Client: The target is UPF0102 protein H0W16_04195 from Actinomycetota: MNHGERAAARHYRLRGYRIVGANVRAGGHELDLVVRRGRRLVFVEVKERARDGFGGAAGAVDREKRRRVRRAAASWMQANPESAELEIGFEVAAITDGRLERLAFDMLEE

The starting nanobody is: AVQLQASGGGFVQPGGSLRLSCAASGFTFNGPDMNWFRQAPGKEREFVSEILRRGGLTYYADSVKGRFTISRDNSKNTVYLQMNSLRAEDTATYYCAKDWGDVDAGGPYDYWGQGTQVTVSS

Structure prediction before any mutation:
Amino acid sequence: MNHGERAAARHYRLRGYRIVGANVRAGGHELDLVVRRGRRLVFVEVKERARDGFGGAAGAVDREKRRRVRRAAASWMQANPESAELEIGFEVAAITDGRLERLAFDMLEE
Amino acid sequence: AVQLQASGGGFVQPGGSLRLSCAASGFTFNGPDMNWFRQAPGKEREFVSEILRRGGLTYYADSVKGRFTISRDNSKNTVYLQMNSLRAEDTATYYCAKDWGDVDAGGPYDYWGQGTQVTVSS
């Protein structure tokens, strides 16, 4: 895992999530993190950027990348059938200037 | 300096309701992610609910989902936890916390307020 991915994994672990996958290939795409807290399962795309003005790290996850992540998640879930009973979420962990902001994919589709 | 003050606790019978408040001062509100935790005697601190800074997106622990609702009022720098259908196992001290997501922080949250006691007993 790169520096940003290690920071994100630590962030989720400290908030009660268990890491159930890291850098996992599924559906022709690599999932950065798959995390679980109780019945909530979250697919996390990690982006770390130096401050560059517009959008920061959050702006680096476009619509096409979100679509590929959703497809990869579906493939991962087929290989992990216990996940069918879980509440599925998708997040970007956007790291800018040493702070991590969690953003749901639905917030980015606007 | 950021100050967080949780309030609104008390004694309530099973099935009852309470509304907790967490007032914040000392920061410009637009604001960090905000959280509620609880801790019963002899138990570890347990996540209850969170509300993310953008769009007010909310998450809940499985044990409280459907019964508790988190909300925020940015004009009052206040986060609320509405607790309905209370059960004996909800008895705990409830804490609010702010979370700016500092990757170098030694703990999971940047600041803890004082807690407020909730006791559910017949």
């Amino acid at each position: 895992m790169n520096h940003g991915e290690r920071a994100a994994a630590r962030h989720y672990r400290l908030r009660g999530y268990r890491i159930v996958g890291a850098n996992v290939r599924a559906g022709g795409h690599e999932l950065d993190l798959v995390v679980r807290r109780g019945r909530r399962l979250v697919f996390v795309e990690v982006k770390e950027r130096a401050r560059d003005g517009f959008g920061g790290a959050a702006g680096a996850v476009d619509r096409e990348k979100r679509r590929r992540v959703r497809r990869a998640a579906a493939s991962w879930m087929q290989a992990n059938p216990e996940s069918a009973e879980l509440e599925i979420g998708f997040e970007v962990a956007a790291i800018t200037d040493g702070r991590l902001e969690r953003l749901a994919f639905d917030m980015l589709e606007e | 300096a950021v100050q967080l003050q949780a309030s609104g606790g008390g004694f309530v019978q099973p099935g009852g309701s309470l509304r907790l408040s967490c007032a914040a001062s000392g920061f410009t509100f637009n604001g960090p992610d905000m959280n509620w935790f609880r801790q019963a005697p002899g138990k570890e601190r347990e996540f209850v609910s969170e509300i993310l800074r953008r769009g007010g997106l909310t998450y809940y622990a499985d044990s409280v989902k459907g019964r508790f609702t988190i909300s925020r009022d940015n004009s009052k720098n206040t986060v609320y936890l509405q607790m309905n259908s209370l059960r004996a196992e909800d008895t705990a001290t409830y804490y609010c916390a702010k979370d700016w997501g500092d990757v170098d922080a030694g703990g999971p949250y940047d600041y803890w307020g004082q807690g407020t006691q909730v006791t559910v007993s017949s």

Consultant: Every structure and binding effect discussed here is computed, not measured.

Client: As a first step, does Trp100Ser help or hurt?

Consultant: It is predicted to hurt. In the binder's CDR3, Trp100 rests against target Arg99, which the small serine only grazes. The starting design remains the template, meaning the best design so far, on which each step builds.

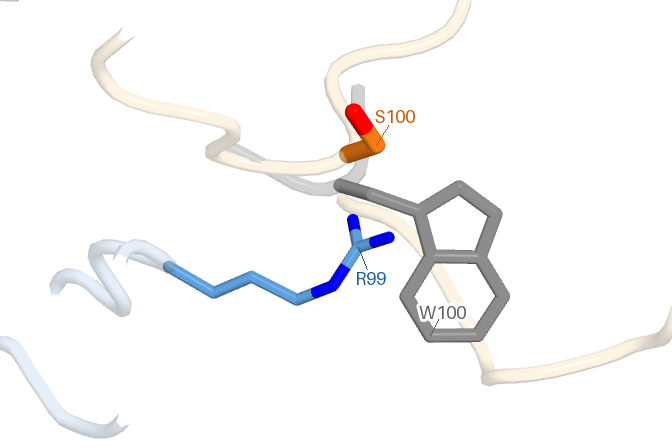
Trp100Ser beside target Arg99, with the old side chain gray, the new one orange and the target blue. Dashes in these pictures mark polar contacts in a single prediction; a bond that most other predictions lack is treated as absent in the text.

Client: Would Asp110Phe make the binder better?

Consultant: Probably, yes. Asp110 in CDR3 has no lasting contact, whereas phenylalanine lies against Leu14 and Arg15 on a target helix, plausibly covering their hydrocarbon parts. Binder Phe47 and Glu50 also engage that arginine, though some contacts elsewhere are lost. Phe110 joins the template.

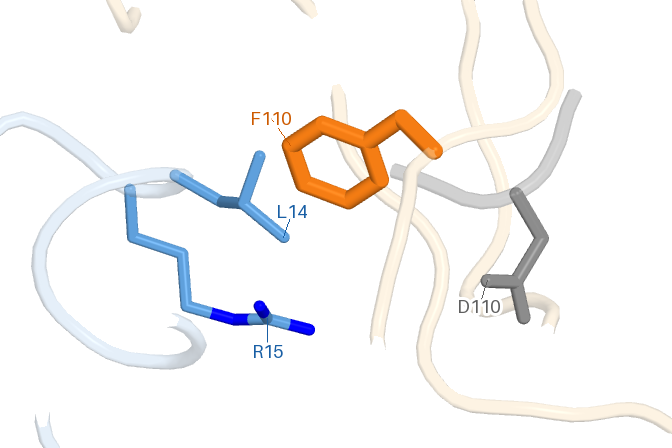
Asp110Phe near target Leu14 and Arg15, with the old binder overlaid on the new pose.

Client: If we introduce Gly101Asp, should we expect the binder to improve?

Consultant: Yes, improvement is expected. This CDR3 glycine has no steady partner in the template. Aspartate nestles against target Arg99 and Leu100, forming a salt bridge with the former and a backbone-to-backbone hydrogen bond with the latter. Negative charge seems to suit this strand, and Asp101 is carried forward.

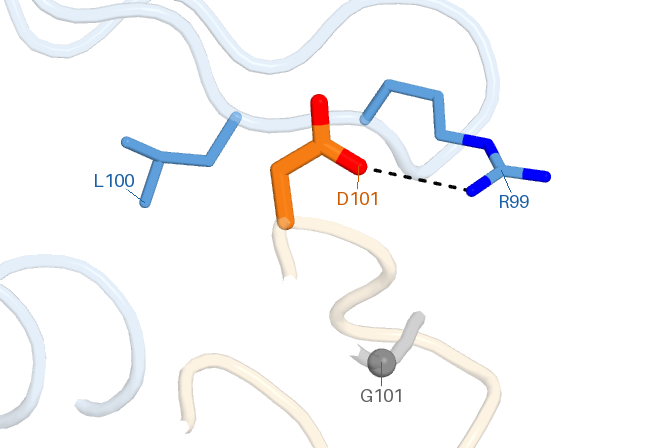
Gly101Asp near target Arg99 and Leu100, with the old binder overlaid on the new pose.

Client: Does Val103Asn strengthen binding?

Consultant: No, predicted binding gets much weaker. Val103 in CDR3 fits against target Ala7, Gly98 and Leu100. Asparagine hydrogen-bonds to that glycine's backbone but loses the packing, and the binder shifts. A polar amide probably suits this nonpolar patch poorly, so valine stays.

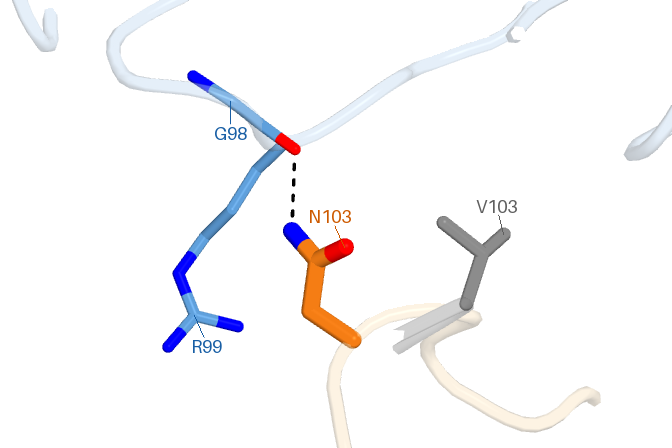
Val103Asn near target Gly98 and Arg99, with the old binder overlaid on the new pose.

Client: How does Leu52His + Arg53Lys stack up against the template?

Consultant: Far behind it in the predictions. In CDR2, Leu52 leans on target Arg102 and Arg53 on target Glu101. The variant cannot be placed reliably, so its contacts are unknown, and neither mutation can be blamed alone.

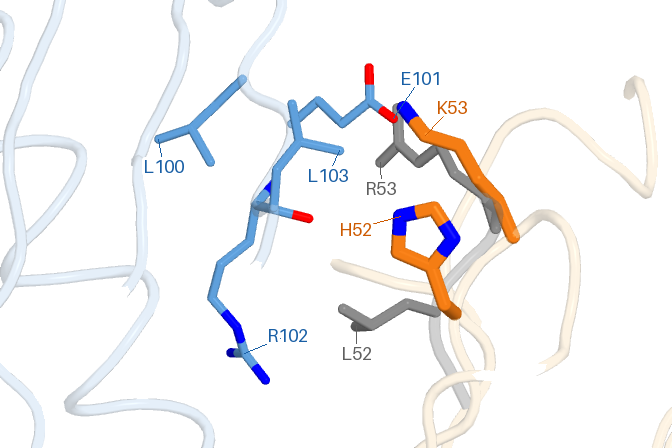
Leu52His + Arg53Lys overlaid on the earlier pose, near target Leu100, Glu101, Arg102 and Leu103.

Client: Assuming Asp101Thr were built, would it beat the template?

Consultant: Probably not; it would fall far short. Threonine lacks the charge for aspartate's salt bridge to target Arg99. That may explain the decline, but there is no dependable model of the variant's contacts.

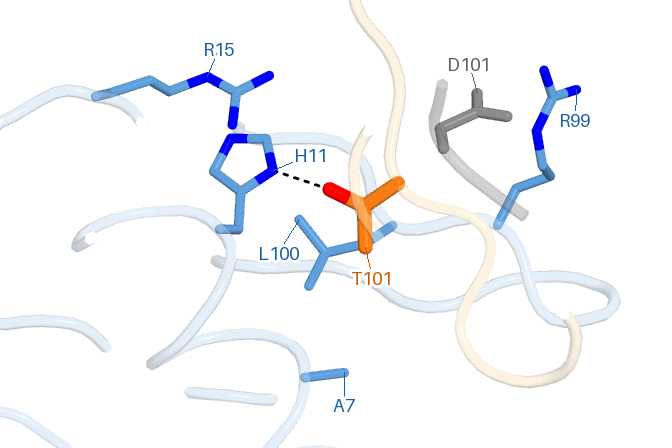
Asp101Thr with target Ala7, His11, Arg15, Arg99 and Leu100.

Client: Does Tyr59Phe + Gly107Arg help or hurt?

Consultant: It is expected to hurt badly. Tyr59 in CDR2 touches target Arg40 and hydrogen-bonds to target Glu91, while Gly107 in CDR3 has no steady contact. Phenylalanine lacks the hydroxyl, and arginine brings bulk and positive charge toward an arginine-rich site. Either could matter, and the variant's placement is uncertain.

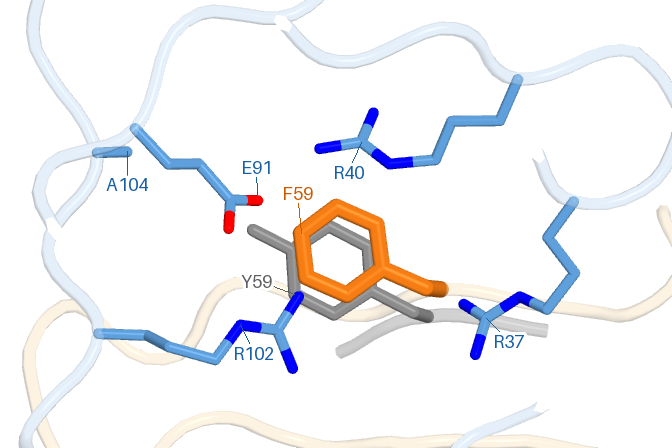
Tyr59Phe with target Arg37, Arg40, Glu91, Arg102 and Ala104.

Client: Would Leu57Ser make the binder better?

Consultant: Probably not; it looks unchanged. Leu57 in CDR2 sits against target Met107, which serine hardly reaches, so this hydrophobic contact seems to contribute little. The template keeps leucine.

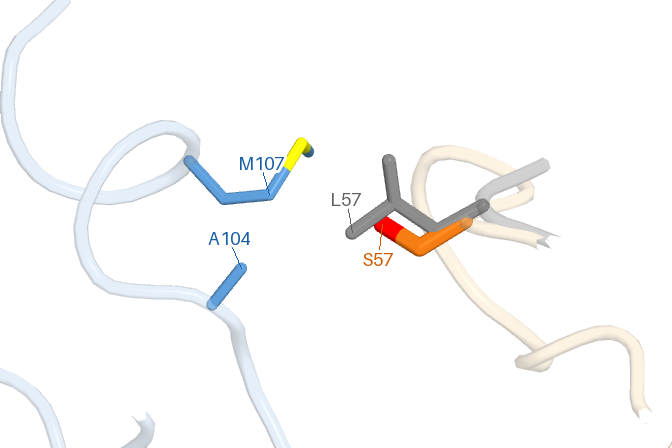
Leu57Ser beside target Ala104 and Met107.

Client: If we introduce Gly31Asn, should we expect an improvement?

Consultant: No, expect no meaningful change. Neither residue at this CDR1 position holds a contact with the target. Binder Arg54 newly touches target Met107 without evident benefit, and the template stands.

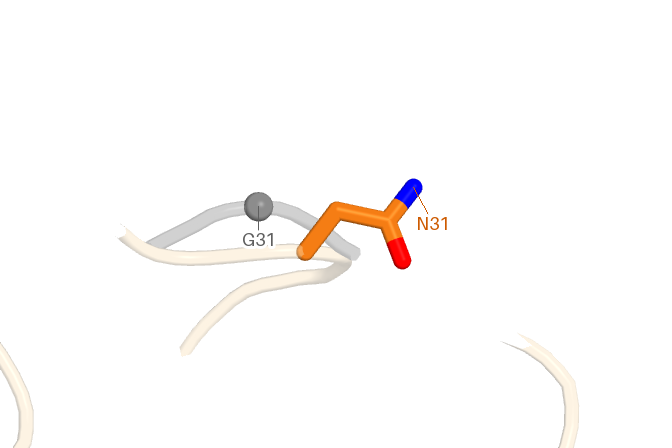
Gly31Asn, with no target residue close enough to draw.

Client: Does Asp102Thr + Phe110Arg strengthen binding?

Consultant: No, computed binding gets far weaker. In CDR3, Asp102 forms a salt bridge with target Arg99, and Phe110 covers target Leu14 and Arg15. Removing an acid and adding a base near these arginines is plausibly unfavorable, but no trustworthy complex emerges, and the two effects cannot be separated.

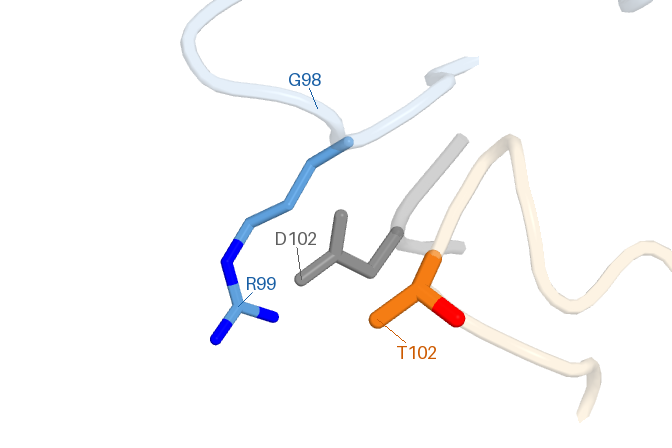
Asp102Thr beside target Gly98 and Arg99.

Client: How does Asp101Ala compare with the template?

Consultant: It is predicted to be far behind. Alanine keeps the backbone hydrogen bond to target Leu100 but gives up aspartate's packing and its salt bridge to target Arg99. The backbone bond apparently is not enough.

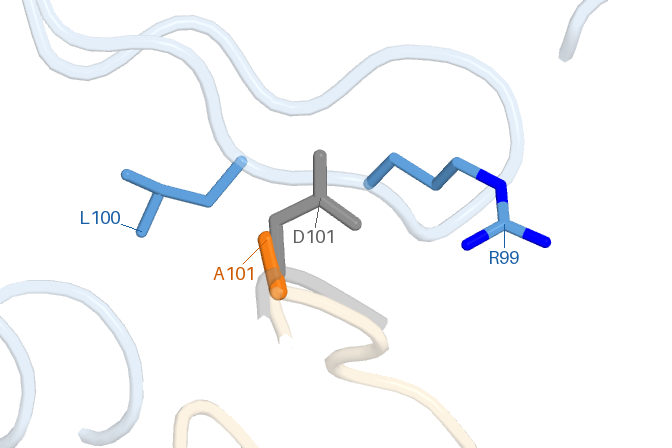
Asp101Ala beside target Arg99 and Leu100.

Client: Assuming Gly31Asn + Trp100Ser were built, would it beat the template?

Consultant: Most likely, yes. Binder position 31 still has no steady contact. Trp100 has none in this template either, whereas Ser100 makes a backbone hydrogen bond with target Arg99. Binder Asp99 gains a hydrogen bond to target His11, and binder Val103 reaches target His3 and Ile95, although binder Asp101 loses its packing.

Alone, Gly31Asn looks neutral, and Trp100Ser looks harmful in the starting design. Perhaps tryptophan becomes dispensable once its contact is gone, but serine is not tried alone on this template, so the credit stays with the pair. Both are carried forward.

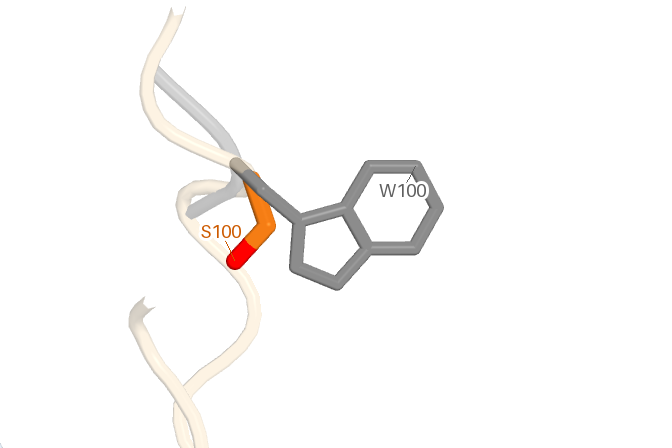
Trp100Ser, with no target residue close enough to draw.

Client: Does Asp101Leu help or hurt?

Consultant: It hurts, by prediction. Leucine preserves the backbone bond to target Leu100 but cannot form the salt bridge to target Arg99. Together with glycine, threonine and alanine, it suggests that charge matters more than bulk here. Aspartate stays.

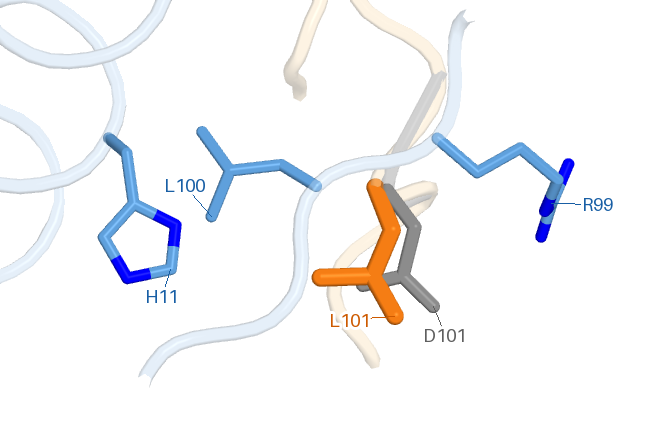
Asp101Leu with target His11, Arg99 and Leu100.

Client: Would Asn35Leu make the binder better?

Consultant: Probably not; it looks about the same. In CDR1, leucine settles against target Arg15, which asparagine only brushes, and binder Asp33 gains a salt bridge to it. Losses elsewhere, including binder Arg54's packing against target Glu101, may offset this. The template keeps asparagine.

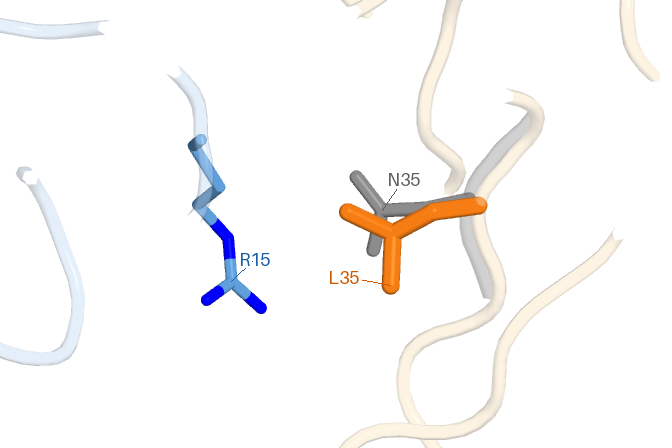
Asn35Leu beside target Arg15.

Client: If we introduce Asp101Ala + Phe110Asp, should we expect an improvement?

Consultant: No, expect a steep decline. Binder Ala101 touches target Arg99 and keeps the backbone bond to target Leu100, but the salt bridge is gone. Binder Asp110 loses the ring's contacts with target Leu14 and Arg15. Earlier steps disfavor each residue separately, so both probably contribute.

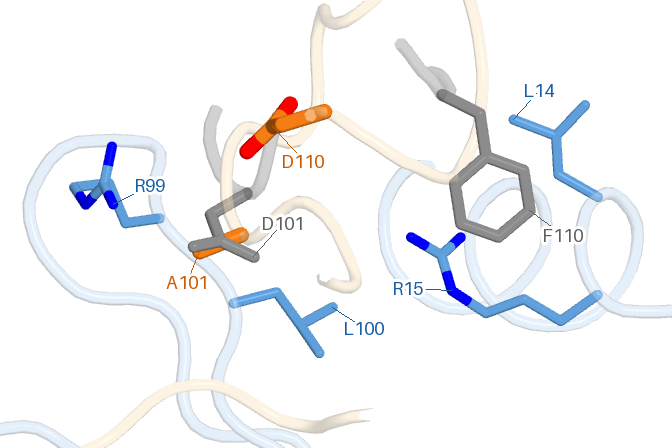
Asp101Ala + Phe110Asp with target Leu14, Arg15, Arg99 and Leu100.

Client: Does Phe110Trp strengthen binding?

Consultant: No, modelled binding gets much weaker. Like phenylalanine, tryptophan lies against target Leu14 and Arg15, and it even adds a hydrogen bond to that leucine's backbone. The contacts do not explain the decline. Phenylalanine stays.

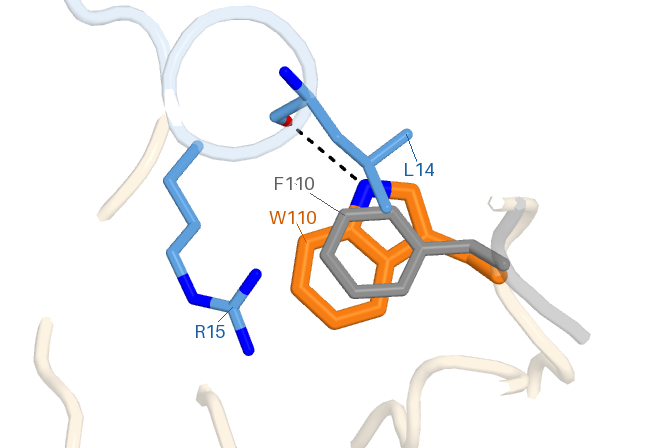
Phe110Trp beside target Leu14 and Arg15.

Client: Which design ranks best overall?

Consultant: The one carrying Gly31Asn + Trp100Ser + Gly101Asp + Asp110Phe, which has a confidently modelled interface and is predicted to bind far better than the start. Its sequence is: AVQLQASGGGFVQPGGSLRLSCAASGFTFNNPDMNWFRQAPGKEREFVSEILRRGGLTYYADSVKGRFTISRDNSKNTVYLQMNSLRAEDTATYYCAKDSDDVDAGGPYFYWGQGTQVTVSS

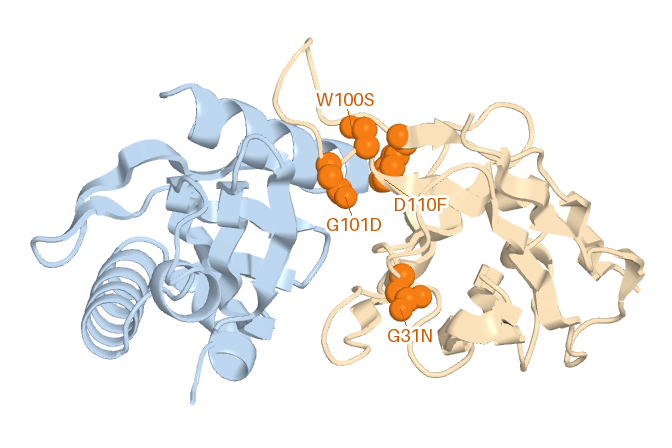
The whole final complex, with the target pale blue, the binder pale orange and side chains that differ from the start as orange spheres.

Client: What does this target want from a binder?

Consultant: The predictions favor a CDR3 that combines acidic side chains with well-fitted nonpolar ones. The clearest preferences are aspartate at binder position 101, facing target Arg99; valine at 103, against target Ala7, Gly98 and Leu100; and phenylalanine at 110, over target Leu14 and Arg15. Binder Ser100 is favored only alongside Asn31, with Asp101 and Phe110 in place.

Around these, binder Glu50 and Asp99 form modelled salt bridges with target Arg15, and binder Arg54 and Lys65 pair with target Glu101 and Glu87 respectively, though no step mutates them. Binder Leu52, Arg53, Tyr59, Asp102 and Gly107 seem worth keeping, on the evidence of paired mutations only, while positions 31, 35 and 57 tolerate the replacements tried.

The predictions argue against an uncharged residue at binder position 101, a polar amide at 103, and either a charged side chain or the larger tryptophan at 110.